Designing a minibinder against a DUF503 protein

The target is a DUF503 domain-containing protein from a Marinimicrobia bacterium, possibly just one domain of it.

Target sequence: MIAALKIEIFISTSQSLKDKRRVVNRIKGRLRSRFNISVAETGGNDKWQRAELTLALASNSKNHLEKEIQNVRIAMDNICLGYAEILSETLDFF

Starting binder, a helical minibinder of 89 residues: MTEEQERDSELALQLAAKMVIVAETGRSQGLITEEEYQELLAIVKIVLAIEKNPKILSLENLEKAFKEFVKKAEKLGVDVEEVFKDMAQ

Folding the sequences together gives this model.
């Protein structure tokens, strides 16, 4: 089973694409250090204050997958605090 | 499950997750239609079916599905290289 978590963020502190790249790379790095996930920026590439990130988590246990999703959401809130605001989240299972 | 089956199961799950990222990128960036997105997901579902069935869980079957996915994604103009480079060490 695969969970895809698509998250749109607003980076209020960003004043350039360079600022956004720094924040996005920080978010991706912190997520990868804590979780066994695949993460990509899937949208907002030309926006200096917005990014769409897609995270994919895999497990043969639905219960484990759901627990990992909850832990990722908590981590995202903590990582974004003071840097970015989560505008929307979409969760799909495959 | 044997240690070999457990390894192959983990590989299948990792492949499927990265394939989902490729498909979602293609759809979100407007590079592929919804029908083309579902075609990529059909291969993801094949990988997940292989993972669940010990009788067909093998590196050979996973490699076949992976090659088919890459071929289809590249034909549609969706980049696969960056997503899968994280698997190389």
């Amino acid at each position: 089973m695969i969970a895809a978590l698509k998250i749109e963020i607003f980076i209020s502190t960003s004043q350039s694409l360079k600022d956004k790249r720094r924040v996005v790379n920080r978010i991706k790095g912190r997520l990868r250090s804590r979780f066994n996930i695949s993460v990509a920026e899937t949208g907002g590439n030309d926006k200096w204050q917005r990014a769409e990130l897609t995270l994919a988590l895999a497990s043969n246990s639905k219960n484990h997958l759901e627990k990992e999703i909850q832990n990722v959401r908590i981590a995202m809130d903590n990582i974004c605090l003071g840097y970015a605001e989560i505008l929307s989240e979409t969760l799909d299972f495959f | 499950m044997t240690e070999e089956q457990e390894r192959d199961s983990e590989l299948a799950l990792q492949l499927a997750a990265k394939m989902v990222i490729v498909a979602e990128t293609g759809r979100s960036q407007g590079l592929i239609t919804e029908e083309e997105y579902q075609e990529l997901l059909a291969i993801v579902k094949i990988v997940l079916a292989i993972e669940k069935n010990p009788k067909i869980l093998s590196l050979e079957n996973l490699e076949k599905a992976f090659k088919e996915f890459v071929k289809k994604a590249e034909k549609l103009g969706v980049d696969v290289e960056e997503v899968f480079k994280d698997m190389a060490q």

The site lies mainly on the target's strands, where nonpolar Ile2, Ala56, Ala58 and Phe94 are joined by polar Lys6, Ser38, Thr42, Glu52 and Thr54. The target's helical Lys28 and Arg32 add positive charge. The starting binder meets the strands chiefly through its first helix.

Structures and outcomes alike are computational: a prediction, not an assay, decides each verdict. Each candidate is built on the best design so far, the baseline, and its edits carry forward only if it becomes the new baseline.

1. S9N and A17V alter the binder's first helix, where Ser9 grazes target Asn60 and Ala17 rests on target Ile2 and Ala56. With both in place, the binder is predicted to outbind the baseline by far, and it becomes the new baseline. Val17 also reaches target Leu57 and Ala58, while Asn9 has no steady partner. Elsewhere, binder Gln29 hydrogen-bonds to target Asn45, and binder Asp86 forms a salt bridge with target Lys28. Either the added packing or these polar links could account for the gain.

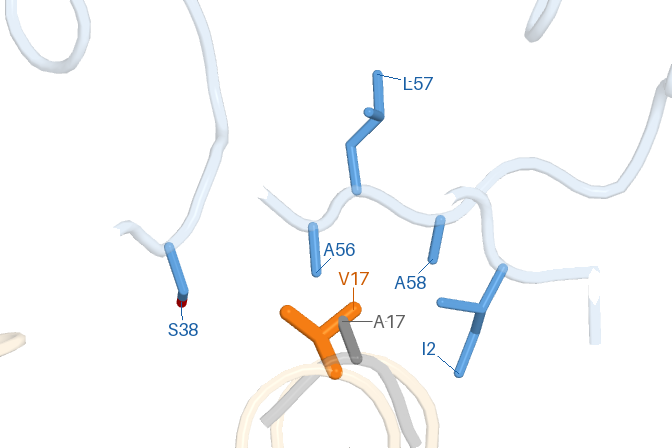
A17V beside target Ile2, Ala56, Leu57 and Ala58, with the old side chain gray, the new one orange and target residues blue. Here and below, any dashes link polar atoms that lie close in one sampled model; the text goes by what most predictions agree on, which may be fewer bonds.

2. Q14A removes a first-helix glutamine that skims target Asn36. D86E lengthens the fourth-helix aspartate that holds target Lys28, Ala40 and the Glu41 backbone. The binder bearing both is modelled to engage the target about as tightly as the baseline, which stays. Glu86 preserves these contacts but approaches the negative charge of target Glu41. Either acid seems able to serve here.

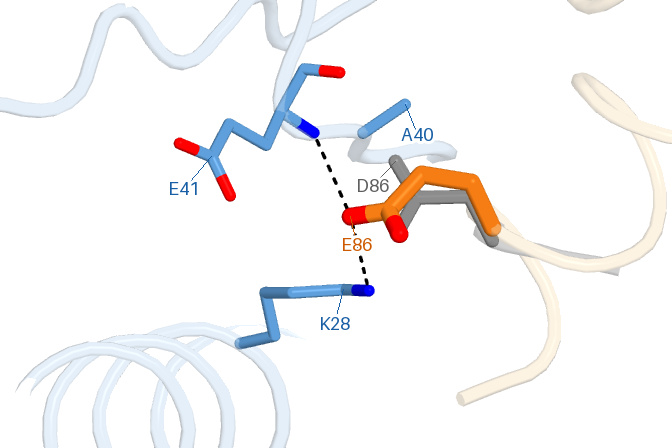
D86E with target Lys28, Ala40 and Glu41.

3. V17A trims the valine lying against target Ile2 and Ala56 through Ala58, and F66L changes a third-helix residue with no lasting target contact. There is reason to expect that the pair makes binding much weaker. Ala17 keeps only target Ala56, and the links from binder Gln29 to target Asn45 and binder Asp86 to target Lys28 disappear. The smaller side chain cannot be singled out, since F66L might disturb the binder's own fold.

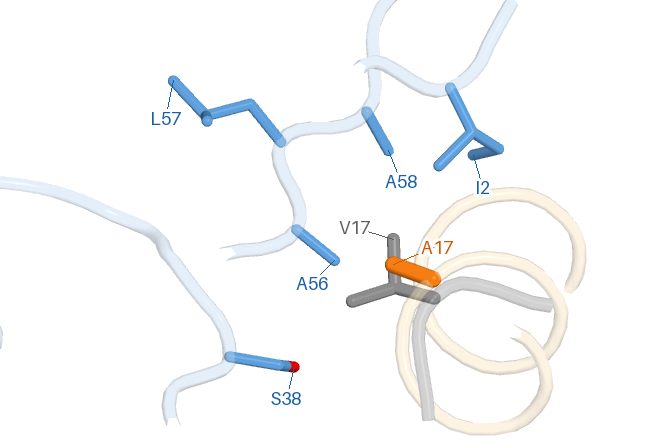
V17A with target Ile2, Ala56, Leu57 and Ala58.

4. V20A shrinks a first-helix valine touching target Ile2 and Phe94, while L41F enlarges a second-helix leucine touching the same Phe94. Grafting them onto the baseline greatly loosens its predicted grip. The binder adopts a different pose, with Ala20 keeping its partners and Phe41 meeting target Met1, Ile2 and Ala58. Redistributing bulk over this nonpolar patch probably spoils the seating of the helices.

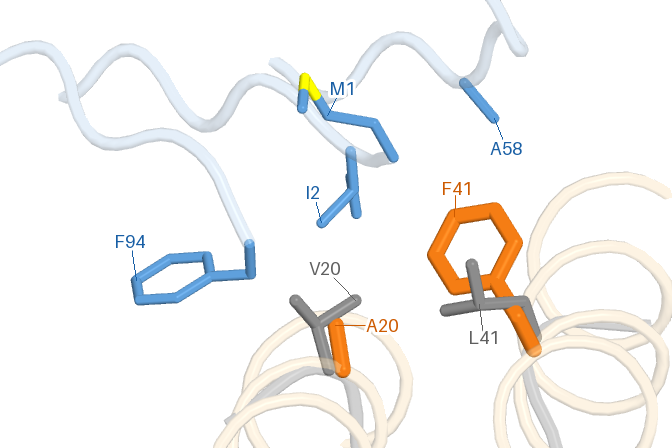
V20A and L41F with target Met1, Ile2, Ala58 and Phe94, the old binder laid onto the new pose.

5. L41P replaces that same leucine on target Phe94, and A88S changes a fourth-helix alanine that brushes target Arg32. The edits leave a far weaker predicted binder. Both positions keep their contacts, but binder Val17 loses target Leu57 and Ala58. Proline lacks the backbone hydrogen that helices bond through, so it may distort the second helix and shift the first.

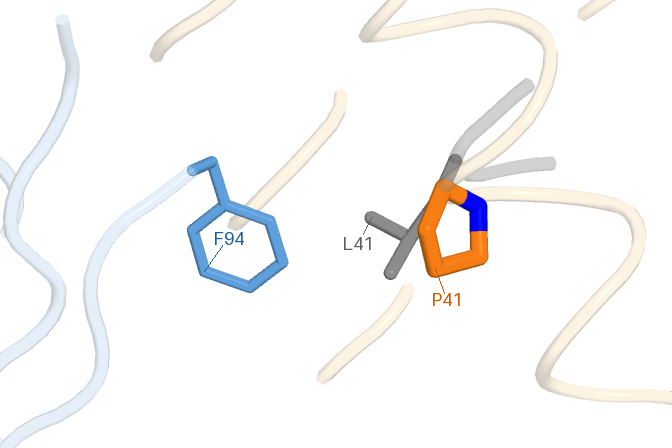
L41P beside target Phe94.

6. I21T changes a first-helix isoleucine seated on target Ser38 and Ala56. Q89M changes the binder's last residue, whose backbone hydrogen-bonds to target Arg32. The pair is a large computed loss for binding. Met89 keeps the backbone bond, but Thr21 hardly reaches the target, and binder Val17 loses target Ala56 through Ala58. Threonine is probably too small and polar for this spot.

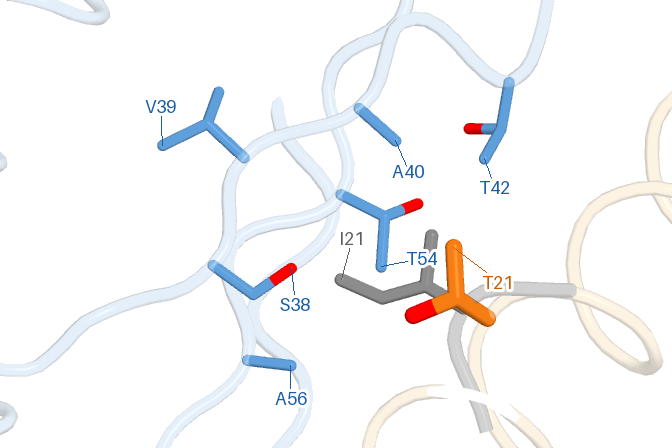
I21T with target Ser38, Ala40, Thr42 and Ala56.

7. S28N and Q29T alter neighbours in the first helix. Ser28 hydrogen-bonds to target Lys6 and Glu52 and touches Thr42, while Gln29 bonds to target Asn45. With these in place, the binder is predicted to underperform the baseline by a wide margin. All those hydrogen bonds vanish, as does the salt bridge from binder Glu24 to target Lys6. This polar network seems to depend on side-chain length and geometry.

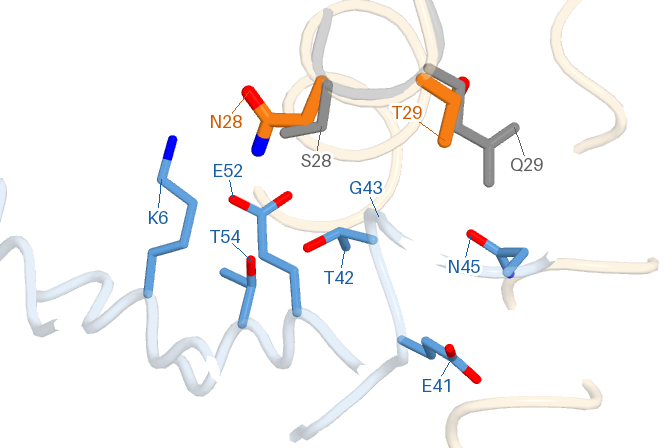
S28N and Q29T with target Lys6, Thr42, Asn45 and Glu52.

8. K18R swaps a first-helix lysine that grazes target Ser38, and L48F swaps a second-helix leucine resting on target Ile2. The binder bearing them is expected to engage the target less tightly than the baseline does. Arg18 finds no stable partner, while Phe48 touches target Met1, Ile2 and Phe94. The contacts do not explain the decline.

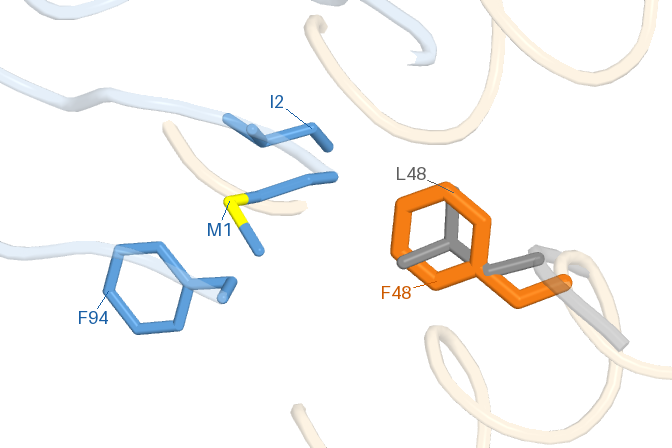
L48F with target Met1, Ile2 and Phe94.

9. S28N again replaces the serine bonded to target Lys6 and Glu52, now with D86Q, which neutralizes the partner of target Lys28. There is reason to expect much weaker binding. Asn28 keeps the hydrogen bonds this time, but Gln86 cannot form the salt bridge, and binder Glu24 loses its bridge to target Lys6. The missing charge and the extra bulk at binder position 28 may both contribute.

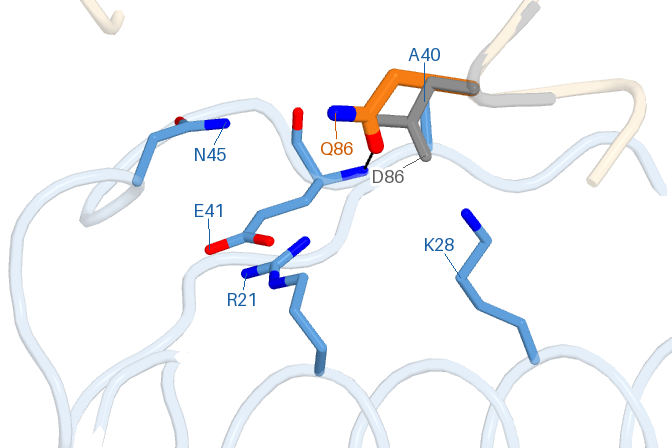
D86Q with target Lys28, Ala40 and Glu41.

10. E24V removes the first-helix glutamate paired with target Lys6. M87I replaces a fourth-helix methionine in only faint contact with target Arg32 and Ser38 through Ala40. Grafting them onto the baseline improves its predicted grip, and both carry forward. Val24 settles on target Thr42 and Thr54, while Ile87 rests on target Ser38 and bonds through its backbone to Arg32. Threonine methyl groups can suit a nonpolar neighbour, and the new contacts together apparently outweigh the bonds to target Lys6 lost at binder positions 24 and 28.

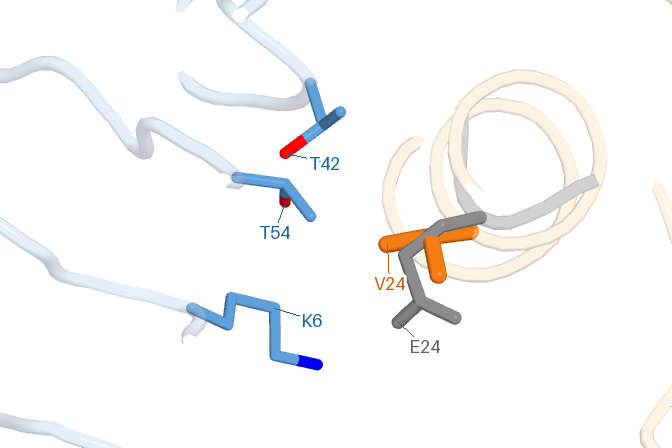
E24V with target Lys6, Thr42 and Thr54.

11. S28Q lengthens the serine, now bonded only to target Glu52, and D86N turns the aspartate on target Lys28, Ala40 and Glu41 into an amide. The edits leave a much weaker binder in the prediction. Gln28 still bonds to target Glu52, but Asn86 retains only its backbone bond to target Lys28. Asparagine is nearly aspartate's shape, which suggests that charge matters, though the larger residue at 28 may share the blame.

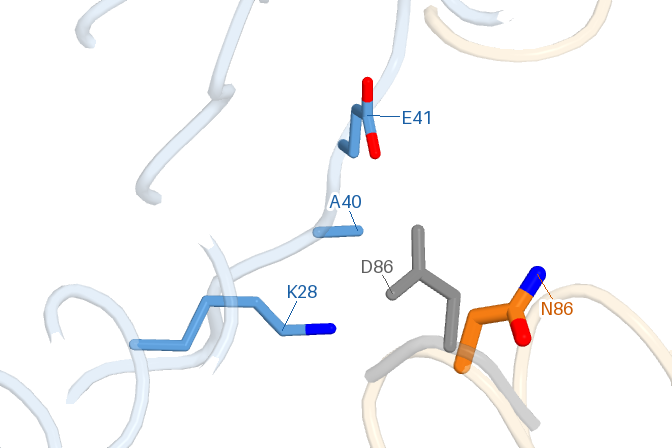
D86N with target Lys28, Ala40 and Glu41.

12. S28Y puts an aromatic ring where serine bonds to target Glu52, and Q89M replaces the terminal glutamine whose backbone meets target Arg32. Together they are a predicted loss for binding. Tyr28 trades its hydrogen bond for packing against target Lys6, and binder Val24 loses target Thr42. Met89 keeps the backbone bond, making the bulky ring the likelier cause.

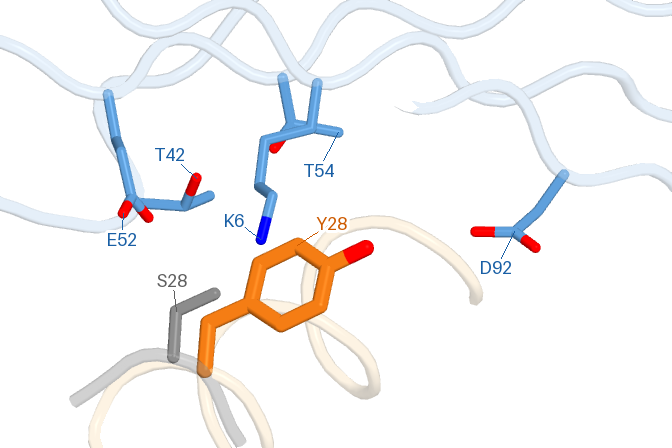
S28Y with target Lys6, Thr42 and Glu52.

13. K18Q changes the lysine skimming target Ser38, and D86G deletes the side chain that pairs with target Lys28. With both in place, the modelled binder underperforms the baseline. Gln18 makes no lasting contact, Gly86 merely brushes the target, and binder Ile87 comes off target Ser38. Losing the acid, perhaps along with glycine's flexibility, likely unsettles the fourth helix.

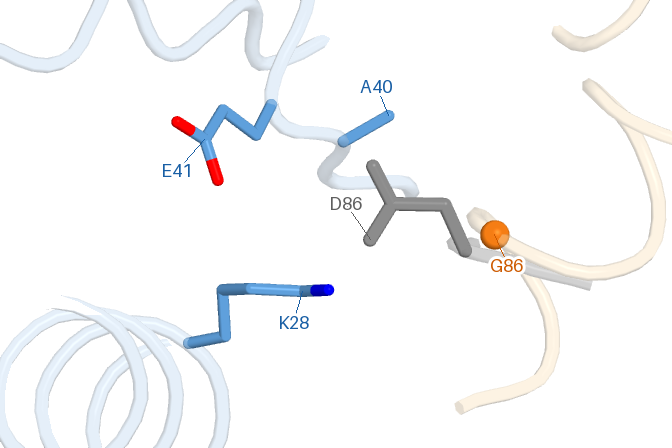
D86G with target Lys28, Ala40 and Glu41.

14. V17A shortens the valine on target Ile2 and Ala56 through Ala58, this time with L41I, which reshapes the leucine on target Phe94. There is reason to expect stronger binding, and this candidate becomes the baseline. Ala17 touches only target Ile2, and Ile41 stays on Phe94. Binder Asn9 and Glu10 gain hydrogen bonds to target Asn60 and Asn36 respectively, and binder Leu13 reaches target Ser59. The start of the first helix may sit more snugly. The contrast with candidate 3 suggests that the outcome of V17A depends on the edits around it.

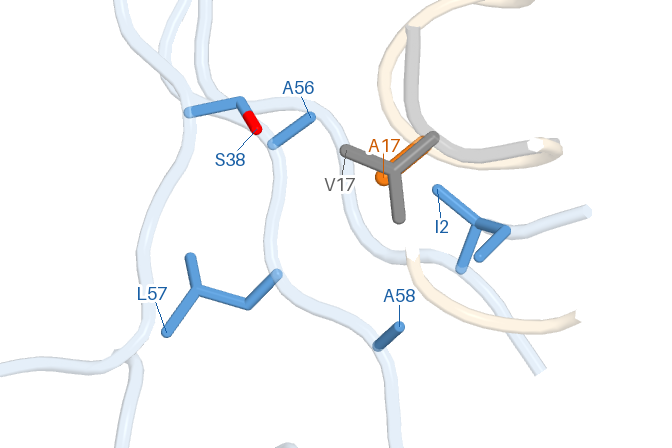
V17A with target Ile2, Ala56, Leu57 and Ala58.

15. I21E puts an acid in place of the isoleucine on target Ser38 and Ala56, and E51S removes a second-helix acid that grazes target Asn60. Grafting them onto the baseline sharply loosens its computed grip. The binder can no longer be placed reliably, so its contacts are unknown. The cost of burying a charge at binder position 21 is a plausible cause.

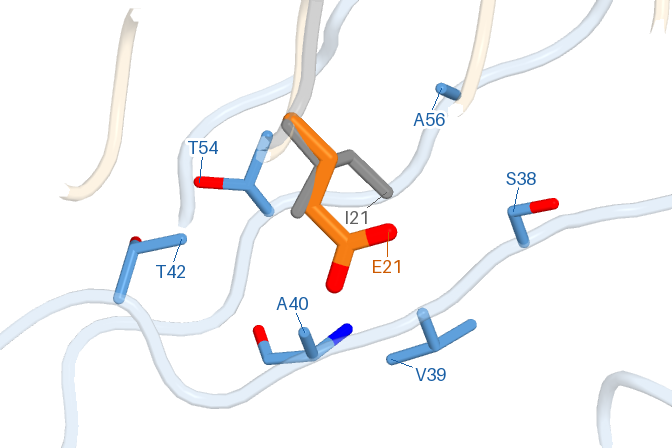
I21E with target Ser38, Ala40, Thr54 and Ala56, the variant laid onto the earlier design's pose.

16. A17F enlarges the alanine on target Ile2, and A88E gives a charge to the alanine brushing target Arg32. The binder bearing them is predicted to engage the target far less tightly than the baseline does. Phe17 spreads over target Ile2, Ser38 and Ala56 through Ala58, but the recent gains of binder Asn9, Glu10 and Leu13 are undone. Glu88 forms no salt bridge. The ring may prop the start of the first helix away from the target.

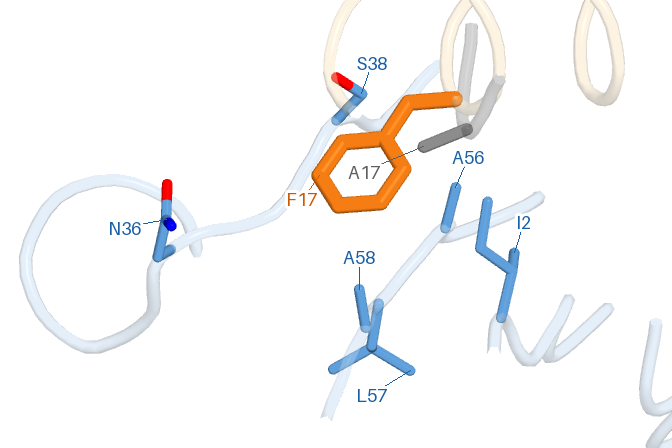
A17F with target Ile2, Asn36, Ser38, Ala56 and Ala58.

17. N9S shortens the asparagine bonded to target Asn60, and V24A trims the valine on target Thr42 and Thr54. The edits leave an about equally good predicted binder, so the baseline stays. Both new residues only skim their former partners, while binder Ser28 gains contact with target Thr42. Neither the hydrogen bond nor the valine's packing seems essential.

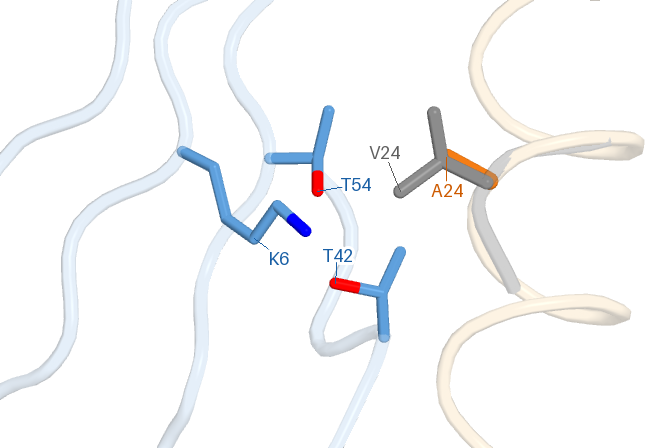
V24A with target Lys6, Thr42 and Thr54.

The best design is candidate 14, which differs from the start by S9N, E24V, L41I and M87I. It is predicted to bind far better than the starting binder, and its interface is modelled with confidence.

Final sequence: MTEEQERDNELALQLAAKMVIVAVTGRSQGLITEEEYQELIAIVKIVLAIEKNPKILSLENLEKAFKEFVKKAEKLGVDVEEVFKDIAQ

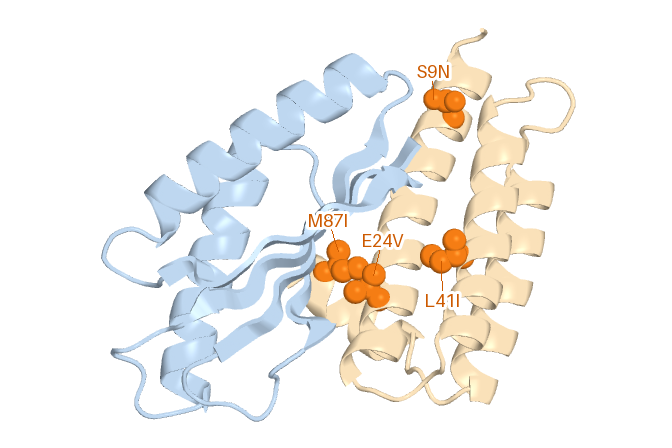
The whole final complex, with the target pale blue, the binder pale orange and the side chains that differ from the start as orange spheres.

The predictions favor a binder that lays compact nonpolar side chains across the target's strands, although paired edits make each preference an inference. Binder Ala16, Ala17, Val20, Ile41 and Leu48 cover target Ile2 and Phe94, binder Leu13 rests on target Ala58 and Ser59, and binder Ile21 sits on target Ser38 and Ala56. Alanine or valine can serve at binder positions 17 and 24, depending on context.

Around this core, they favor a small serine at binder position 28 facing target Glu52, with glutamine at 29 reaching target Asn45. The binder's fourth helix does best with an acid at 86 for target Lys28, and its Ile87 adds contact with target Ser38. They disfavor designs with aromatic rings at binder positions 17, 41 or 48, proline at 41, a polar or charged residue at 21, a larger residue at 28, or no negative charge at 86.